The target was an endospore appendages core domain-containing protein from Bacillaceae, and the starting design was a helical minibinder of 74 residues.

Target sequence: MSCSSSNQNGGNCCPAPQVFTENLCGNLLGPLSAAVWSTVGVSDFAQGTFEIFNSAQSLAVMTGAVGNGVNTAIFTVPAGTTGSVSIRKPAIFTVSVATGDNGTYCINLYKRLLA

Starting binder sequence: PSKEERRKILKKAIKFHFDPFLDFLAENVDDEDDIEEAIENFFESLRKALKNDPEFYEEIKKELKEMAEEEKNQ

Co-folded model of the target and the binder:
């Protein structure tokens, strides 16, 4: 408890919170309307960032949504752009891609390690 | 694609996103007040995502509310 009160600009003088990060990416090719990630079979994550890149070759906006039972973050991603949202305790990430459109998604997740 | 075609595609996508979240709420959240709050948060996020087309947002919101009432009454 003593490190944070005595050195607000200091380095790593006490055990940092143990944080594990996971990164997952995949390709998107429409038509697609699916949950691309969910918490079924995974441990509780403290926070996540969910990203969609929509190719400049795409004709329609892609959409993503991330929910956790309390909050939902919906975002649209025009062709040639990247959109992202961050949400606490993410539970499900859904993506919708129109026929013939393509892009990628990436997910960055944080959780505290047991120790 | 025309503006109307893009709206049709986007409306279908938004309804797709809403349906699995309603299912998630029904299975994982017991408190009706918490469910209603989650739905309001969905609408607020949607309003921001559709800020450039508020008439379209209101049209979709009405349809989503009908979906949510149907799920609640089951």
């Amino acid at each position: 408890m003593s490190c944070s009160s005595s050195n607000q600009n200091g380095g790593n003088c006490c055990p940092a919170p143990q944080v594990f990060t996971e990164n997952l990416c995949g390709n998107l090719l429409g038509p697609l309307s699916a949950a691309v990630w969910s918490t079924v079979g995974v441990s509780d994550f403290a926070q996540g960032t969910f990203e969609i890149f929509n190719s400049a070759q795409s004709l329609a906006v892609m959409t993503g949504a991330v929910g956790n039972g309390v909050n939902t973050a919906i975002f649209t991603v025009p062709a040639g752009t990247t959109g992202s949202v961050s949400i606490r305790k993410p539970a499900i990430f859904t993506v919708s891609v129109a026929t013939g459109d393509n892009g990628t998604y990436c997910i960055n997740l944080y959780k505290r390690l047991l120790a | 694609p025309s503006k109307e075609e893009r709206r049709k595609i986007l409306k279908k996508a938004i309804k797709f996103h809403f349906d699995p979240f309603l299912d998630f709420l029904a299975e994982n959240v017991d408190d009706e007040d918490d469910i209603e709050e989650a739905i309001e948060n969905f609408f607020e996020s949607l309003r921001k995502a559709l800020k450039n087309d508020p008439e379209f947002y209101e049209e979709i919101k009405k349809e989503l509310k009908e979906m949510a009432e149907e799920e609640k009454n089951q």

The site was a surface of β-strands rich in small and β-branched residues, including Ser33 to Ala35, Thr63 to Ala65, Asn71 to Ile74 and Thr94 to Ser96. Target loops contributed Leu59, Ala60 and Ala98, along with Asn68 to Val70. All structures and binding effects described here were computed, and none was measured.

From the binder's first helix, Phe16 lay against target Ser33, Ala34 and Thr94, His17 hydrogen-bonded to Thr63 and Thr94, and Phe21 rested on Thr72, while Phe24 and Leu25 covered the target loop around Gly69. The second helix followed the target from Val70 to Ile74, presenting Ala38, Asn41, Phe42, Ser45 and Leu46. Each mutant was made from, and compared with, the best design at that point, termed the template.

## Mutant 1: Ile9Lys and Phe16Tyr

Together, Ile9Lys and Phe16Tyr made predicted binding far weaker. In the template's first helix, Ile9 grazed target Ala98, and Phe16 covered Ser33, Ala34 and Thr94. The mutant could not be placed reliably on the target. Both substitutions added polar groups that may have been costly to bury, but their effects could not be separated.

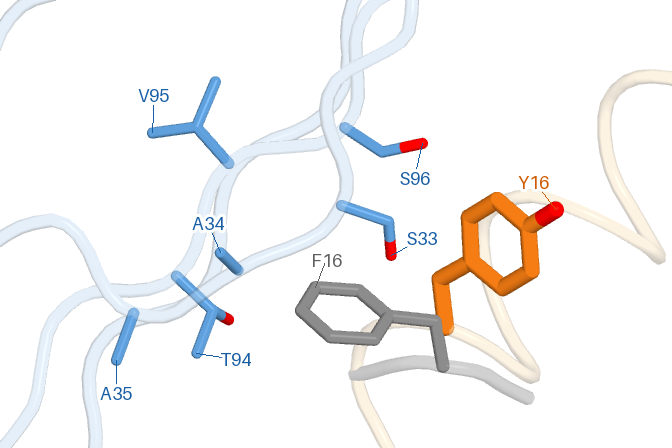
Phe16Tyr is shown with the old side chain in gray, the new one in orange and target residues, including Ser33, Ala34 and Thr94, in blue. In every panel, a dashed line is a polar contact in that particular model; the description keeps to bonds found in a majority of the models.

## Mutant 2: Phe42Tyr

The Phe42Tyr mutant ranked far worse than the template. Phe42, in the second helix, had rested against target Thr72 and Ile74, and no dependable binding arrangement emerged with tyrosine. The added hydroxyl may have lacked either room or a hydrogen-bonding partner.

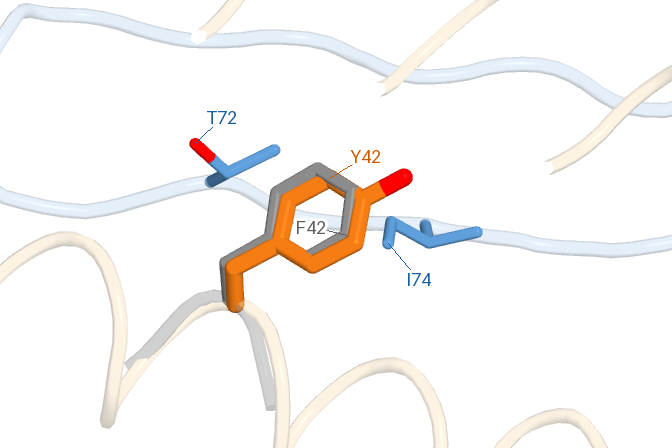
Phe42Tyr is shown beside target Thr72 and Ile74.

## Mutant 3: Lys8Ala

With Lys8Ala, the modelled interaction grew stronger, and this mutant became the template. Neither lysine nor alanine at this first-helix position made a persistent target contact. Elsewhere, binder Ile9 settled against target Ala60, while binder Phe21 lost its packing against Thr72. Alanine favors helices and may have steadied this segment, although the contacts did not clearly explain the gain.

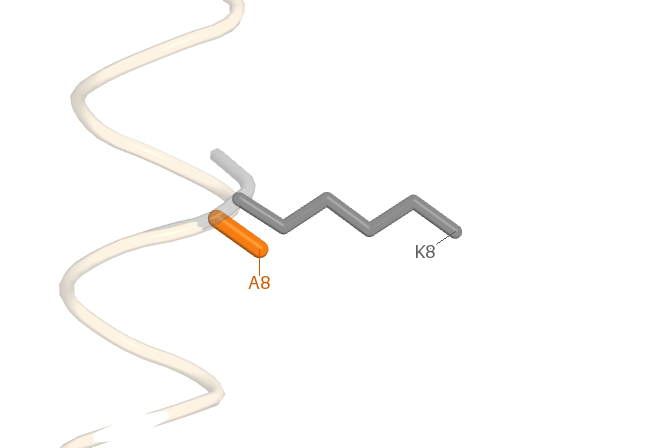
Lys8Ala is shown with no target residue near enough to be drawn.

## Mutant 4: Ala13Gly and Ser45Gln

Combining Ala13Gly with Ser45Gln gave a much poorer predicted binder. Ala13 had sat against target Thr63, whereas glycine only brushed Thr63 and Ser96. Ser45 had hydrogen-bonded to the backbone of target Thr72 and Ile74, a stretch that glutamine merely skimmed. Binder Asn41 also lost its bond to the Val70 backbone, and Phe42 its contact with Ile74. New packing of binder Ile14 and His17 on Ile74, and of Phe21 on Thr72, did not compensate. Glutamine was perhaps too long to reproduce serine's bonds, though glycine could also have loosened the first helix.

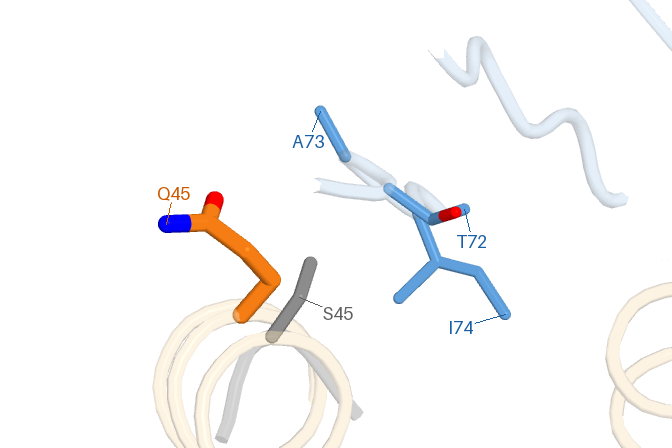
Ser45Gln is shown with target Thr72, Ala73 and Ile74.

## Mutant 5: Ala49Asn

After Ala49Asn, predicted binding was far weaker. Ala49, in the second helix, had made only glancing contact with target Ile74 and Thr76, and the mutant's position on the target was uncertain. A larger, polar side chain may have fitted poorly so near the strand.

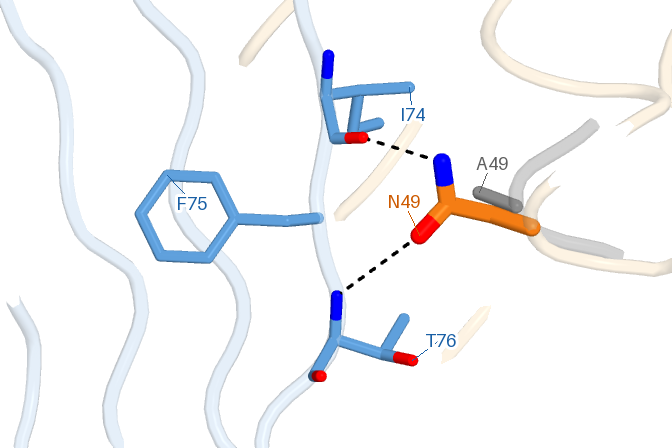
Ala49Asn is shown alongside target Ile74, Phe75 and Thr76.

## Mutant 6: Asn28Trp

Asn28Trp greatly weakened the modelled interaction. Asn28 lay at the end of the first helix without any lasting target contact, and the mutant had no well-defined binding mode. The contacts therefore offered no explanation, although the bulky indole might have obstructed the binder's approach.

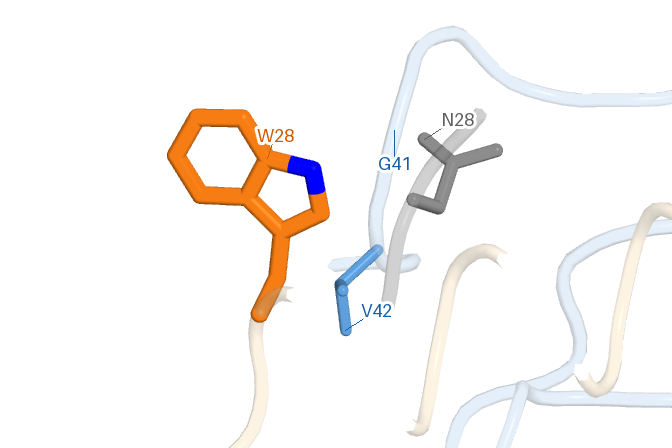
Asn28Trp, laid onto the template's pose, is shown with target Gly41 and Val42.

## Mutant 7: Ala13Thr and Leu46Met

The mutant carrying Ala13Thr and Leu46Met ranked far worse. Ala13 had met target Thr63 from the first helix, and Leu46 had met Ile74 from the second, but no trustworthy complex was obtained after the change. β-Branched threonine could have crowded Thr63, or flexible methionine could have packed less snugly than leucine.

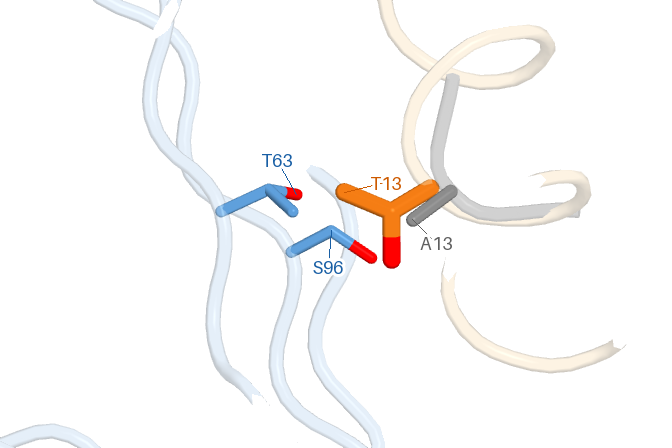
Ala13Thr, superimposed on the template's pose, is shown with target Thr63 and Ser96.

## Mutant 8: Ile9Val and Ala38Trp

Introducing Ile9Val with Ala38Trp left predicted binding much weaker. Both original residues had contacted target loops, Ile9 at Ala60 and Ala38 at Val70, and the mutant found no convincing placement. Valine shortened one side chain while tryptophan greatly enlarged the other, so lost reach and crowding were both plausible causes.

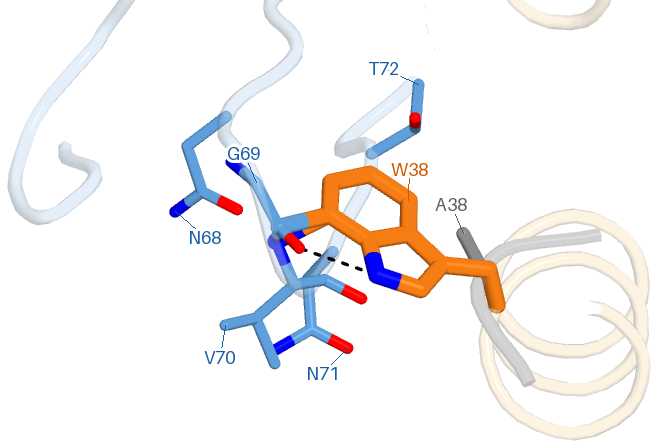
Ala38Trp is shown with target residues Asn68 to Thr72.

## Mutant 9: Ala49Gln

Ala49Gln produced a far poorer predicted binder. Alanine had lightly touched target Ile74 and Thr76, whereas the glutamine complex was too uncertain to interpret. Lengthening the amide side chain did not avoid the loss seen with asparagine, which suggested that space here was limited.

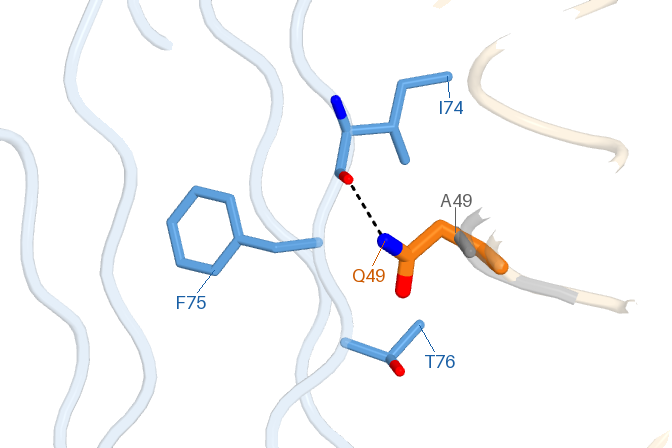
Ala49Gln is shown next to target Ile74, Phe75 and Thr76.

## Mutant 10: Asn41Glu

With Asn41Glu, the modelled interaction became far weaker. From the second helix, Asn41 had hydrogen-bonded to target Asn71 and the backbone of Val70, and the mutant lacked a reliable bound position. An amide can both donate and accept hydrogen bonds, whereas the longer, charged glutamate can only accept them, probably making it a poor match for these partners.

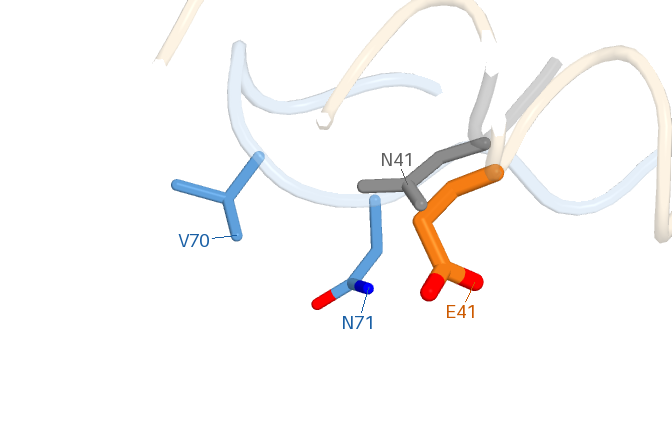
Asn41Glu is shown with target Val70 and Asn71.

## Mutant 11: Ile9Arg

Ile9Arg ranked far worse than the template. Isoleucine had provided a nonpolar contact with target Ala60, and with arginine the binder's placement was unresolved. A long, charged side chain seemed ill suited to this hydrophobic loop, consistent with the earlier mutant containing Ile9Lys, although that one carried a second substitution.

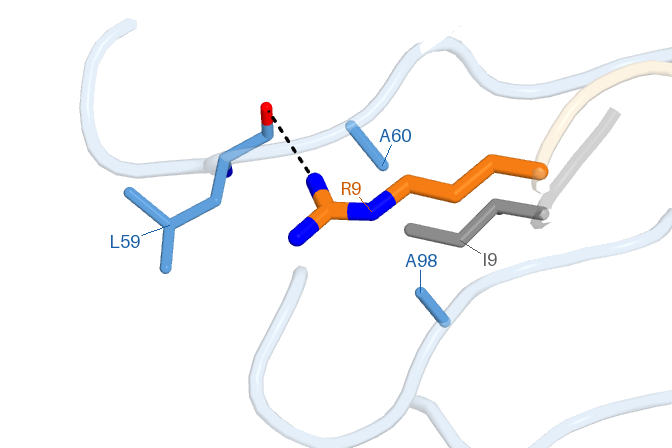
Ile9Arg is shown near target Leu59, Ala60 and Ala98.

## Mutant 12: Asn41Arg and Ser45Leu

Paired substitutions Asn41Arg and Ser45Leu sharply weakened predicted binding. The original residues had tied the second helix to the target backbone, Asn41 at Val70 and Ser45 at Thr72 and Ile74. No credible arrangement was found for the mutant. Leucine's side chain cannot hydrogen-bond and arginine is much longer than asparagine, so either could have undone this attachment.

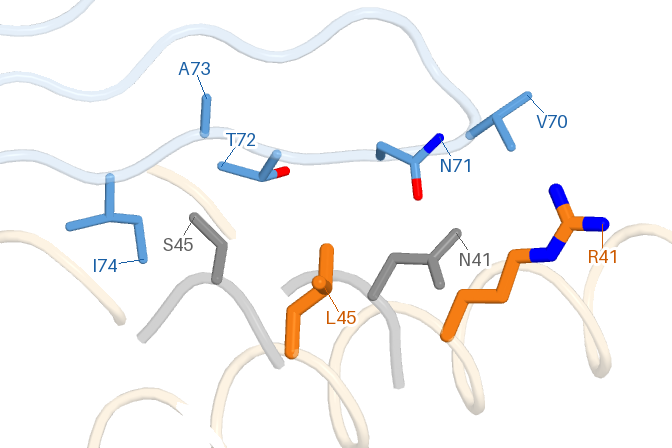
Ser45Leu and Asn41Arg are shown along target residues Val70 to Ile74.

## Mutant 13: Ala49Phe

The Ala49Phe mutant was a much poorer predicted binder. Alanine's marginal contact with target Ile74 and Thr76 gave way to an ill-defined complex. Since a hydrophobic ring had now fared badly alongside both amides, size appeared a likelier problem than polarity.

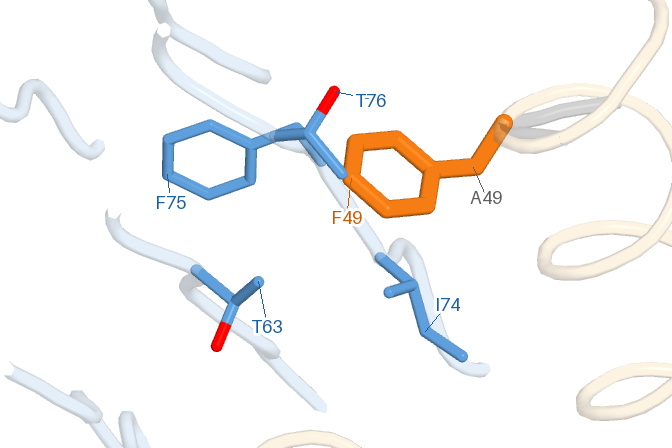
Ala49Phe, laid onto the template's pose, is shown with target Thr63, Ile74, Phe75 and Thr76.

## Mutant 14: His17Phe

His17Phe made the modelled interaction far weaker. His17 had bridged target strands, hydrogen-bonding to Thr63 and Thr94 while also lying against Gly64, Ala65 and Val95. The mutant could not be positioned with confidence. Phenylalanine retained a flat ring but lacked the imidazole nitrogens, suggesting that aromatic packing alone was insufficient here.

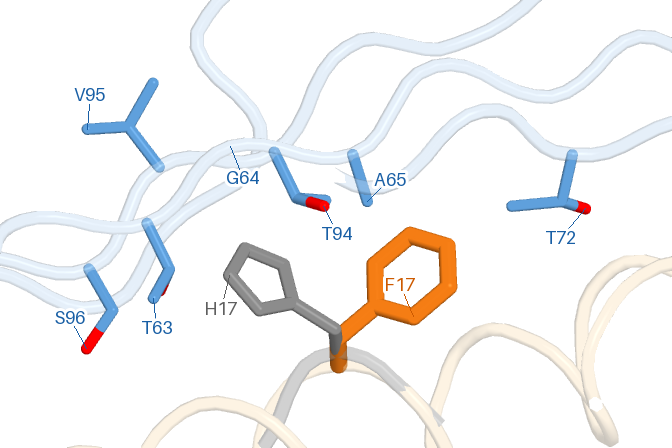
His17Phe, overlaid on the template's pose, is shown with target residues including Thr63, Ala65 and Thr94.

## Mutant 15: Phe42Leu

After Phe42Leu, the design ranked far worse. The phenyl ring had spanned target Thr72 and Ile74, and leucine yielded no dependable model of the complex. Taken with Phe42Tyr, this implied a need for phenylalanine's particular shape, since neither a smaller hydrophobic group nor a hydroxylated ring could replace it.

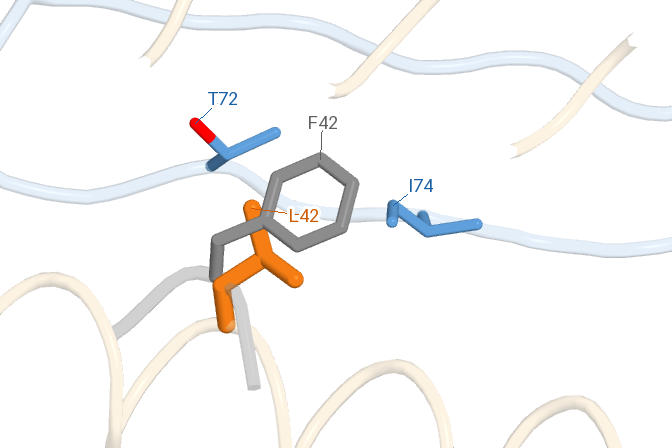
Phe42Leu is shown beside target Thr72 and Ile74.

## Mutant 16: His17Tyr

For His17Tyr, predicted binding was much weaker. Histidine had bonded to target Thr63 and Thr94, but tyrosine's contacts could not be assigned reliably. Although tyrosine can hydrogen-bond, its hydroxyl lies much farther from the backbone than histidine's nitrogens. Both replacements at this position thus pointed to a need for a compact, polar ring.

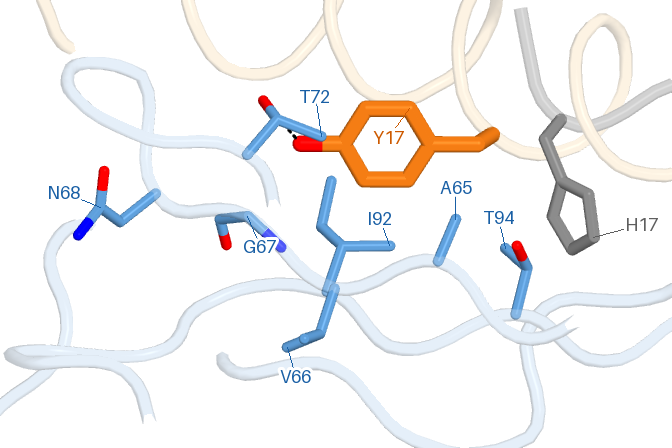
His17Tyr is shown with target residues including Ala65, Gly67, Thr72, Ile92 and Thr94.

## Mutant 17: Phe21Tyr

Phe21Tyr gave a far better predicted binder and joined Lys8Ala in the template. Phe21, in the first helix, had only brushed target Thr72. Tyrosine lay against Gly67 and Gly69 and hydrogen-bonded to both Thr72 and the Gly69 backbone. Glycines leave the main chain accessible, which probably let the ring approach closely and its hydroxyl find partners. The same chemical change had been heavily penalized at binder position 42, illustrating how much a hydroxyl's value depends on its surroundings.

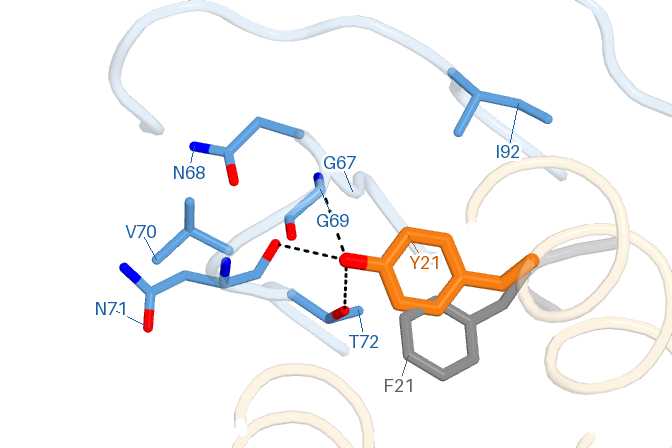
Phe21Tyr is shown with target residues Gly67 to Thr72 and Ile92.

## Mutant 18: Ala49Asn

On the template containing Tyr21, Ala49Asn again ranked far worse. Ala49 now rested against target Ile74, and asparagine kept that contact while adding a hydrogen bond to the Ile74 backbone. Binder Ala13 and Phe16 also gained packing on Thr63 and Ser96, respectively. However, binder Tyr21 exchanged its hydrogen bond to Thr72 for simple packing, and Phe24 lost contact with Gly69. Accommodating the larger residue may have shifted the binder, so that a local gain came at a greater cost elsewhere.

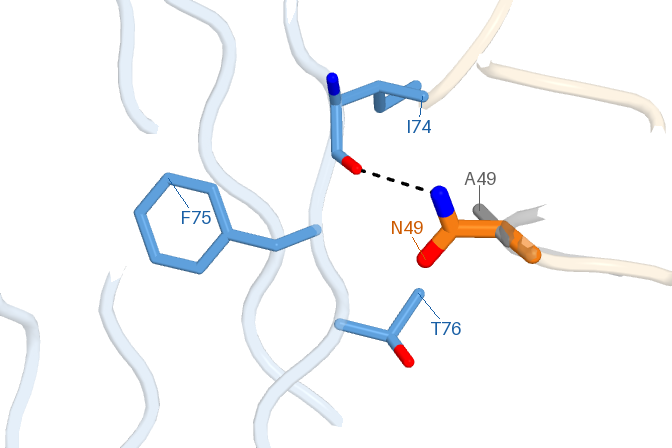
Ala49Asn is shown with target Ile74, Phe75 and Thr76.

## Mutant 19: Pro1Leu and Pro20Glu

With Pro1Leu and Pro20Glu, the modelled interaction became far stronger, and both substitutions were kept. At the binder's N-terminus, proline had scarcely reached target Leu59, whereas leucine nestled against Leu59 and Ala60. In the first helix, Pro20 had grazed target Thr94, against which glutamate now packed. Binder Phe24 lost its contact with Gly69. Leucine plausibly covered the hydrophobic loop more fully, and removing a proline may have regularized the helix by restoring a backbone NH, but neither substitution was tested alone.

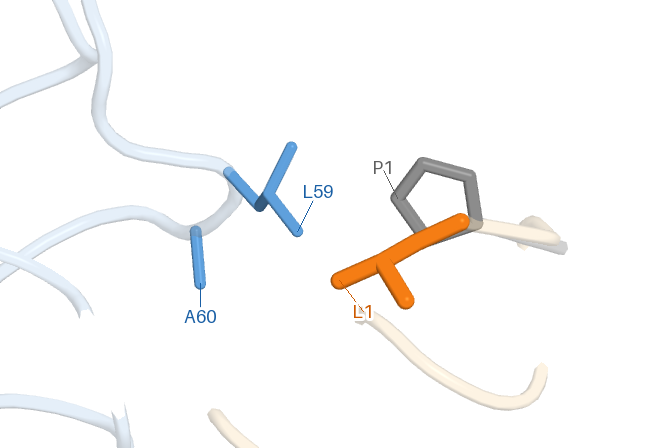
Pro1Leu is shown beside target Leu59 and Ala60.

## What the predictions favored

The best design overall carried Pro1Leu, Lys8Ala, Pro20Glu and Phe21Tyr. It ranked far better than the starting design, and its interface was predicted with confidence.

Final binder sequence: LSKEERRAILKKAIKFHFDEYLDFLAENVDDEDDIEEAIENFFESLRKALKNDPEFYEEIKKELKEMAEEEKNQ

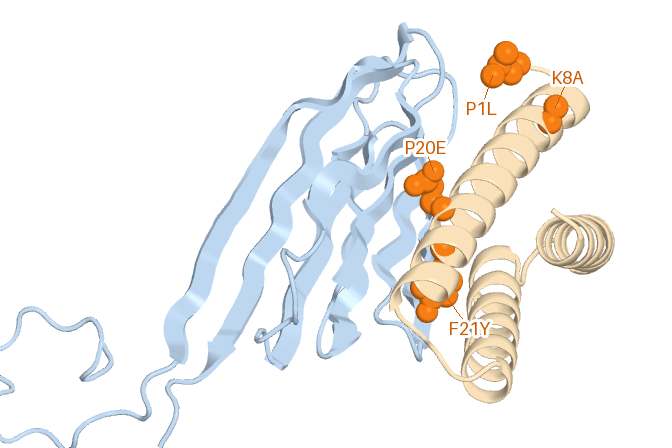
The final complex is shown with the target in pale blue, the binder in pale orange and side chains differing from the start as orange spheres.

On the binder's first helix, the predictions favored polar rings placed within reach of hydrogen-bonding partners: His17 between target Thr63 and Thr94, and Tyr21 at Thr72 and the Gly69 backbone. Nonpolar binder residues flanked them, with Phe16 on Ser33, Ala34 and Thr94, Phe24 on Asn68, Ala91 and Ile92, Leu25 on Gly69, and Leu1 and Ile9 at the loop bearing Leu59 and Ala60. Alanine was preferred to lysine at position 8, while Leu1 and Glu20 were supported only as a pair.

On the second helix, the favored pattern combined short polar side chains bonded to the target backbone, Asn41 and Ser45, with Phe42 over target Thr72 and Ile74. Alanine was best retained at position 49 and possibly at 13 and 38, although those two, like Ser45, were changed only in double mutants. The predictions argued against enlarging Ala49, placing long charged residues at positions 9 or 41, introducing tryptophan at 28, exchanging His17 for a larger ring, or replacing Phe42 with tyrosine or leucine.